Designing a minibinder against a hemerythrin domain-containing protein

The surface our binder covers is mostly helix. Along it, a proline, alanines and a valine offer small nonpolar footholds among the long charged side chains of glutamate, arginine and lysine. It belongs to a hemerythrin domain-containing protein from Alphaproteobacteria, and the sequence here may be one domain of that protein. The binder is a miniprotein of 88 residues. Every structure and every effect on binding that follows comes from computation, with no experiment behind it.

The target sequence: MDSARLIDHIESRYHHAHRRALPELIALSRKVEAVHRDHPKVPAGLAVVLQRMEEELESHMIEEEKHLFPAMRQQASQALDAPILNLRHQHDDHGALLRQVETLTEEFSPPEGACNSWRALYVGTAQLAEDLMQHIHLENNILFPRFAATEHVA

The starting binder: MSYKDEALRILLFLRIDEDDDPEDLLAFFDFLLERAMGSRGRREIRELRRRRGRYRTIRELMRDAIEIIARPLGFTRREKRRLLRKYR

Modelled complex:
Amino acid sequence: MDSARLIDHIESRYHHAHRRALPELIALSRKVEAVHRDHPKVPAGLAVVLQRMEEELESHMIEEEKHLFPAMRQQASQALDAPILNLRHQHDDHGALLRQVETLTEEFSPPEGACNSWRALYVGTAQLAEDLMQHIHLENNILFPRFAATEHVA
Amino acid sequence: MSYKDEALRILLFLRIDEDDDPEDLLAFFDFLLERAMGSRGRREIRELRRRRGRYRTIRELMRDAIEIIARPLGFTRREKRRLLRKYR
């Protein structure tokens, strides 16, 4: 898959999916946390982590969509090493947030007798985690290496 | 983000299920009002709690709740109309 088509895929599949999913999951998490605040397994703090993830992902995706991806589509010979390194660091931060989500949800495992909203929250956060990990994989291991100085030469 | 803006965003994006327990939704509205107004929010929810047995559907409960909470939360007329349209 050429780089322009890969970029189209990342934007339409993953950037779109994250923007669509996160507001709904945040609202659902606020509801579950409020309703079940006295339950010993309530994922207290999950909505805050998801809000942080939404903010960081939006800033990250804007930098890609407005600056990095246009430069890549132009097949510029310009050095993209610094912006790519910065975006790889941001991916590490996204991974750390996903680990917090995993911990808060006990690996996306709703407690026995969980209501439909609670189960839907964990199904949705599991799907978000899978999508984000694949999104990061495509960028870190497939797209970005095509534009790094070392791999560009090789 | 203000507490009014947060509450509006939550309500715009929240998916409801007609199998939801009305008491769970009342607890959720109590949470929204408490964040925005502190303990004063309990007054606003009392009217909704008195009516809880009258609702035939969760959609009816949501519409009535929005009518009651929009003014205390500071929603504009346009914002309230947008929320009510969602639960038509």

In the starting model, the binder's first helix sets R9, I10 and F13 against the target's P23, E24, A27 and R30, with salt bridges from binder E6 to target R30 and from binder R9 to target E54. The following loop brings L14, R15 and D20 to the target's E24, A27 and K31. The binder's second helix lays D24, F28 and F31 over the target's R30, K31, A34 and V35. All mutations are in the binder, and each mutant is made from the best design so far.

Does R15->Q make this a weaker binder in the prediction? Not weaker, just about equivalent. The binder's R15 sits in the loop and forms a salt bridge with the target's E24, whereas the neutral glutamine only grazes that residue. The bridge seems to be worth little, perhaps because water competes well for such charges. We stay with the starting design.

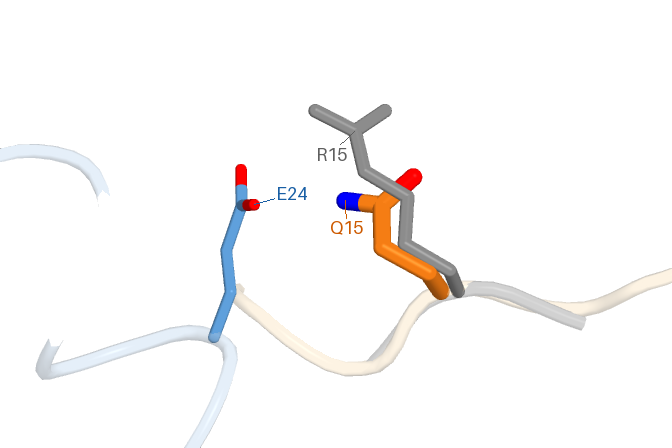
R15->Q beside the target's E24, with the old side chain in gray, the new one in orange and the target's residues in blue. Only one of the repeated predictions is pictured each time, with dashes for its possible hydrogen bonds; only those that persist from model to model count as bonds in the text.

What is your call on E6->G with I10->K: keep, cut or indifferent? Cut; predicted binding is far worse. The mutant cannot be placed reliably on the target, so we can reason only from the old contacts. In the binder's first helix, E6 pairs with the target's R30 and I10 rests against the target's A27 and R30. Glycine removes the charge and tends to loosen a helix, while lysine brings a positive charge close to an arginine. Either could be responsible.

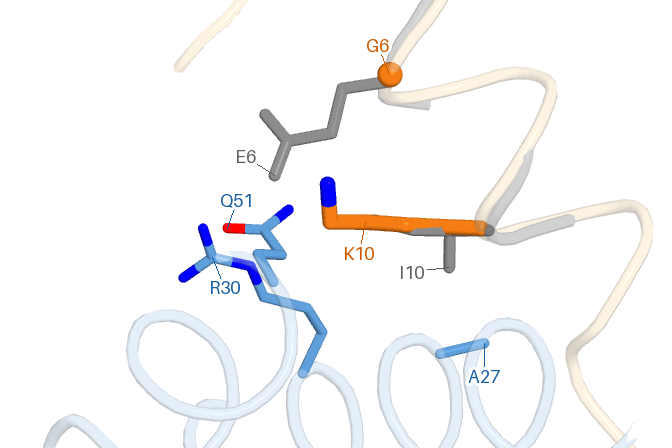
I10->K and E6->G, laid onto the earlier design's pose, with the target's A27, R30 and Q51.

Which is predicted to bind more tightly, the mutant with L14->I and D20->Q or the best design so far? The best design so far, by a wide margin. Before the change, the binder's loop holds the target's K31 in two ways: L14 lies against it and the target's A27, and D20 makes a salt bridge to it. Isoleucine branches closer to the backbone than leucine, and glutamine has no charge. No dependable complex emerges, and we cannot divide the blame.

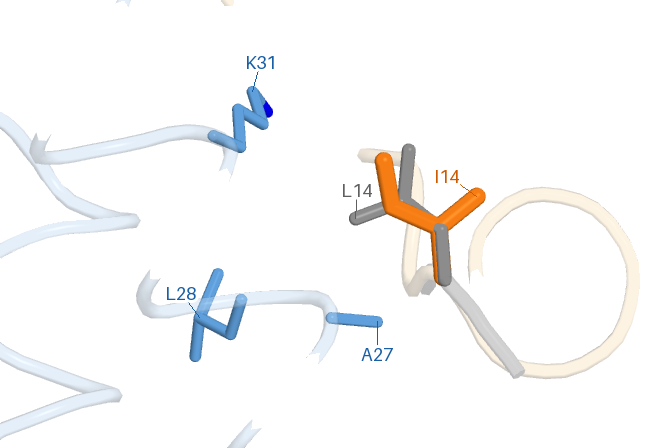
L14->I, laid onto the earlier design's pose, with the target's A27, L28 and K31.

How would you tag E6->L with F13->R: better, worse or tie? Worse, and far worse, in the prediction. Leucine cannot replace the salt bridge from the binder's E6 to the target's R30. Further along that binder helix, F13 covers the target's P23 and E24. An arginine might in principle pair with the glutamate, but it gives up an aromatic ring well suited to lying on proline. The mutant's placement is too uncertain to show which loss matters.

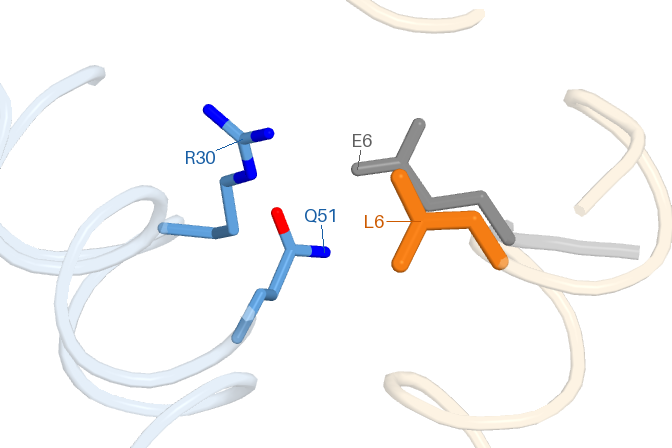
E6->L, laid onto the earlier design's pose, with the target's R30 and Q51.

Can L14->Y with D24->S out-bind the best design so far? No, it is predicted to fall short. In the binder's loop, tyrosine keeps the leucine's contact with the target's K31 but loses the one with A27. In the second helix, serine touches the target's V35 just as aspartate does. Elsewhere, the binder's D17 gains a hydrogen bond to the target's S117, and binder D19 settles against target N116 and hydrogen-bonds to its backbone, while binder F28 comes away from target R30. The new polar contacts apparently do not repay the losses. The ring may fit poorly where leucine sits, though the serine could contribute too.

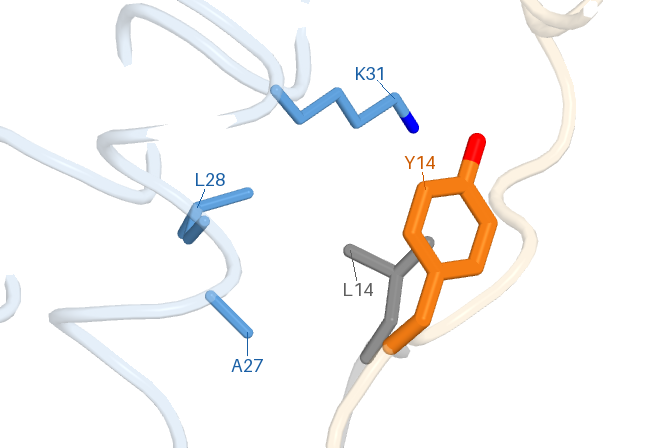
L14->Y with the target's A27, L28 and K31.

How does R9->K with R15->L fare against the best design so far? It probably matches it in predicted binding, so neither mutation is carried forward. Lysine at binder position 9 does what arginine does, lying against the target's P23 and forming a salt bridge with its E54. Leucine at position 15 trades the salt bridge to the target's E24 for simple contact, and the binder's D17 picks up a hydrogen bond to the target's N116. Once again, position 15 seems able to do without its charge.

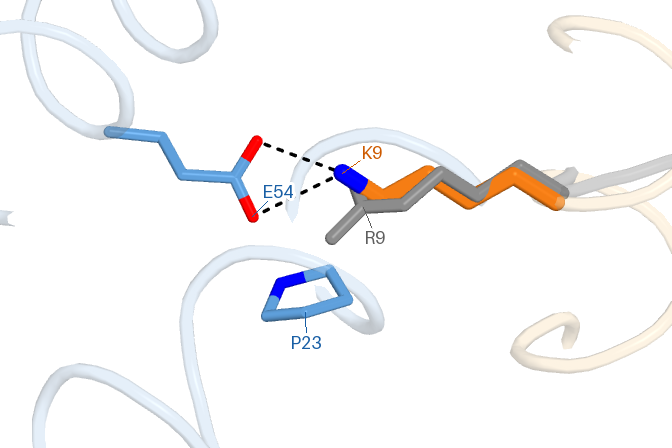
R9->K with the target's P23 and E54.

Would you expect R9->V with I10->R to weaken binding? Yes, the prediction is a much weaker binder, with no trustworthy position on the target. These neighbours in the binder's first helix effectively swap character. Valine is short and uncharged where R9 reaches over the target's P23 to E54, and arginine is long and positive where I10 meets the target's A27 and R30. Both look like poor matches, but this mutant cannot separate them.

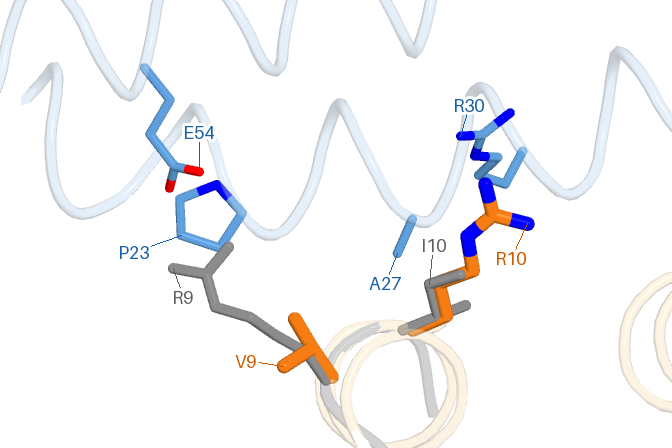
I10->R and R9->V, laid onto the earlier design's pose, with the target's P23, A27, R30 and E54.

Keep, cut or indifferent for E6->Y with F28->Y? Cut; computed binding drops sharply, and the model no longer settles on a complex. The binder again loses the charge that E6 offers the target's R30. In its second helix, F28 lies against the target's R30 and K31, and tyrosine adds a hydroxyl that would need both room and a hydrogen-bond partner. That could be costly, but with position 6 changing too, we cannot say that it is.

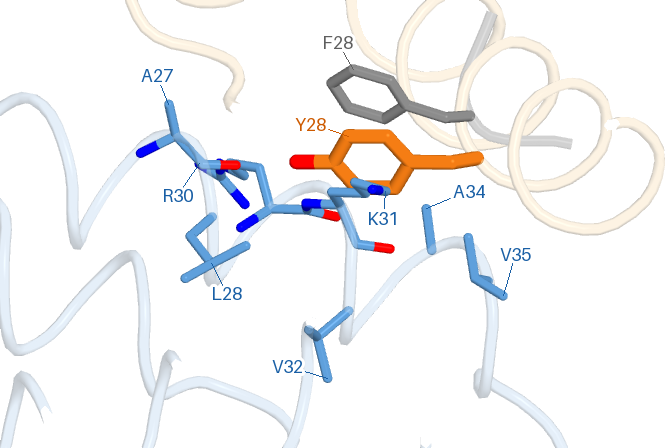
F28->Y, laid onto the earlier design's pose, with nearby target residues including R30, K31, A34 and V35.

Between the D20->N mutant and the best design so far, which should hold the target more tightly? The best design so far is predicted to, and by a long way. Asparagine is nearly the size and shape of aspartate, but it lacks the negative charge with which this binder loop residue pairs with the target's K31. That small change alone leaves the mutant without a reliable binding position. We can infer that the charge matters, for the salt bridge and possibly for the loop's shape. Its loss may also be enough to explain the earlier mutant containing D20->Q.

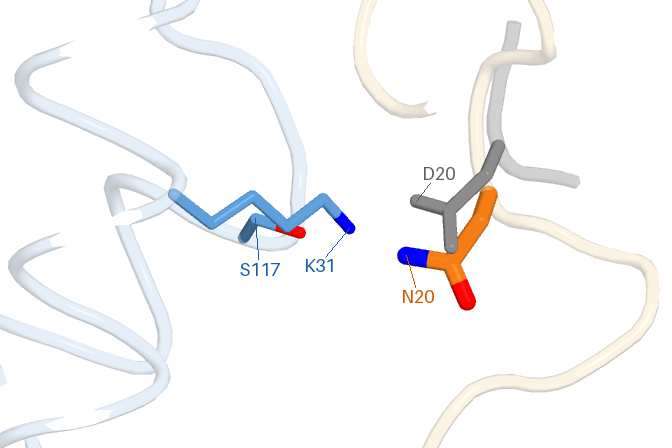
D20->N, laid onto the earlier design's pose, with the target's K31 and S117.

Better, worse or tie for F31->W with Y55->V? Better, in the prediction, and this mutant becomes the best design so far. In the binder's second helix, tryptophan meets the same target residues as phenylalanine, R30 and A34, while the binder's F28 loses its contact with target R30. Binder position 55, in a loop, makes no lasting contact with the target as either tyrosine or valine. The broader ring may cover the alanine and the arginine's side chain more fully, but the mutations come together, so neither can claim the gain. Both are carried forward.

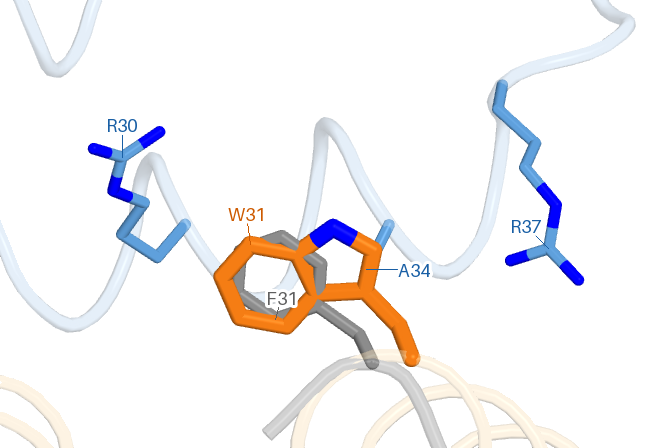
F31->W with the target's R30, A34 and R37.

Can R15->P bind more tightly than this new best design? Yes, the prediction says it can, and the proline is kept. The binder's arginine lies against the target's E24 and forms a salt bridge with it, while proline just brushes the target's E24 and L28. The contacts alone do not explain the gain. Since glutamine and leucine also give up the bridge without a clear benefit, the likelier cause is something particular to proline, whose ring may steady the loop in a shape that suits the target.

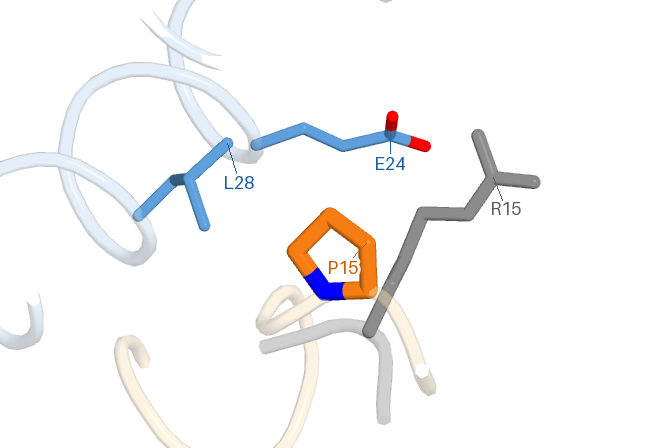
R15->P with the target's E24 and L28.

What does R9->I do to predicted binding? The mutant probably underperforms the best design so far, and we set it aside. The binder's arginine lies along the target's P23 and bridges to its E54, but isoleucine keeps no consistent contact with the target at all. Being nonpolar is apparently not enough to use the proline from this position, which seems to call for reach and a positive tip.

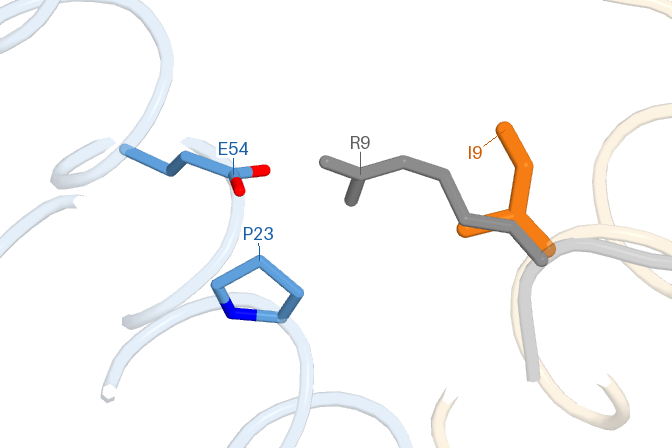
R9->I with the target's P23 and E54.

Is the binder predicted to be weaker with I69->A? Not weaker; stronger, in fact, and the mutation joins the best design so far. Position 69 lies in the binder's fourth helix, and neither side chain makes lasting contact with the target. The one change at the interface is the loss of a hydrogen bond that the preceding design makes from binder D20 to target S117, so the contacts do not account for the result. Alanine favors helices and takes less room, and it may act indirectly through the binder's own fold.

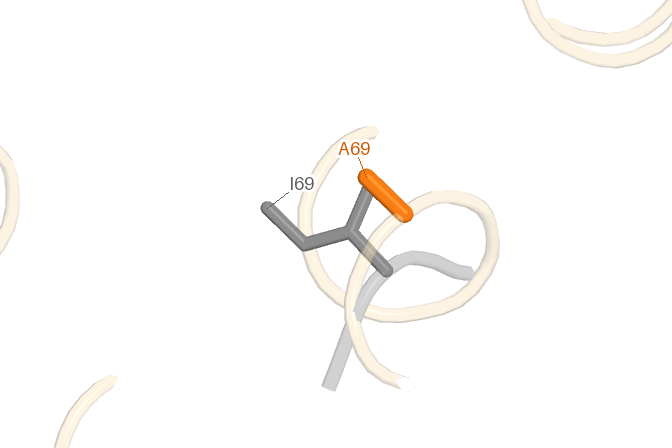
I69->A, with no target residue close enough to be drawn.

Would you keep R9->Q, cut it or be indifferent? Cut it; modelled binding worsens. Glutamine is polar and flexible, yet it holds neither the target's P23 nor its E54, and the return of contact between binder F28 and target R30 does not make up for that. Isoleucine and glutamine each lose these contacts and do worse, whereas lysine keeps them in a mutant that holds level. That pattern points to a need for a long, positively charged side chain.

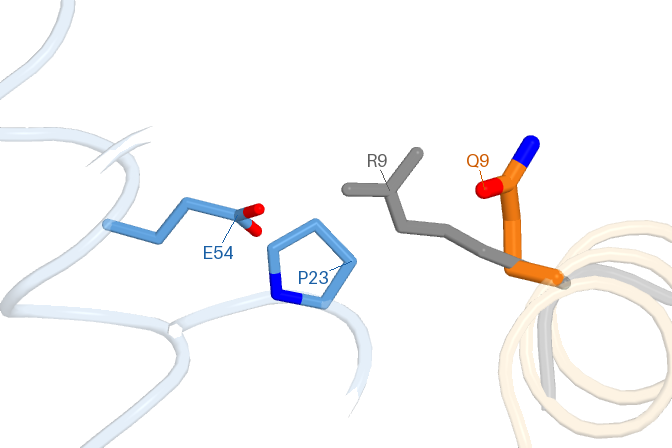
R9->Q with the target's P23 and E54.

Which has the tighter predicted binding, the mutant with E6->K and I10->L or the best design so far? The best design so far, by a large margin, and the mutant finds no convincing place on the target. Lysine turns the attraction between binder E6 and target R30 into a likely repulsion. Leucine is a milder change, though it reshapes the side chain that meets the target's A27 and R30. The charge reversal is the natural suspect, but neither position is ever changed alone.

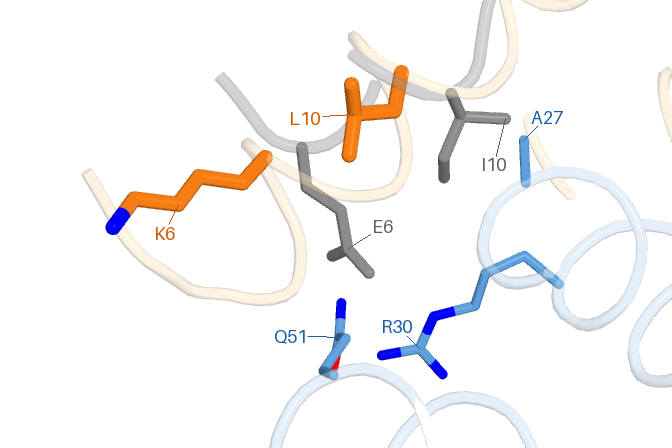
I10->L and E6->K, laid onto the earlier design's pose, with the target's A27, R30 and Q51.

The overall best design therefore carries R15->P, F31->W, Y55->V and I69->A. It is predicted to bind far better than the starting design, and its interface is modelled with confidence.

Its sequence: MSYKDEALRILLFLPIDEDDDPEDLLAFFDWLLERAMGSRGRREIRELRRRRGRVRTIRELMRDAIEIAARPLGFTRREKRRLLRKYR

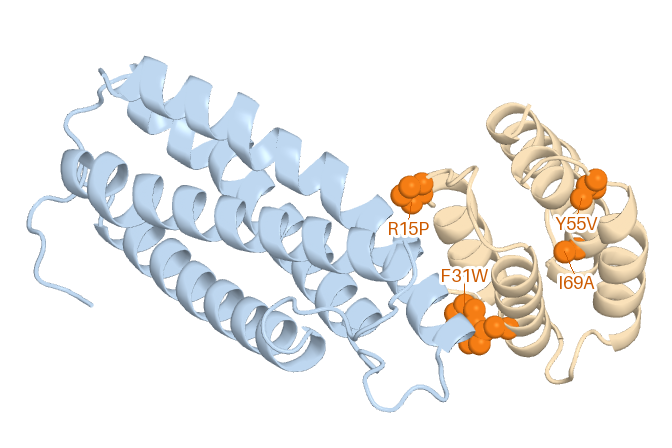
The whole final complex, with the target in pale blue, the binder in pale orange and the side chains that differ from the start as orange spheres.

So what does this target want? The predictions favor a binder that answers its charges at particular places. The clearest cases are an aspartate at binder position 20 for the target's K31, and arginine, or probably lysine, at position 9 for the target's P23 and E54. Glutamate at position 6, facing the target's R30, is worth keeping too: every mutant that replaces it does far worse, although always alongside another mutation. The final model also pairs binder E34 with target R37 and leaves binder R35 near the like charge of target R30, and no mutant tests either.

Between those charges, the predictions favor nonpolar side chains. Binder I10 meets target A27 and R30, binder F13 covers target P23, and binder L14 lies against target A27, L28 and K31. Binder F28 rests on target K31, and binder W31 on target R30 and A34. The evidence for these comes from paired mutations, so it supports the set more firmly than any one member. Binder D24 touches target V35, a contact that serine also makes. Position 15 needs no salt bridge to the target's E24 and does best as proline, and away from the interface the predictions favor alanine at 69, with valine at 55 accompanying the tryptophan.

What they argue against is removing the charge at binder position 20 or 9 and, less certainly, giving up the acid at 6, putting positive side chains at 10 or 13, or replacing L14 or F28 with tyrosine.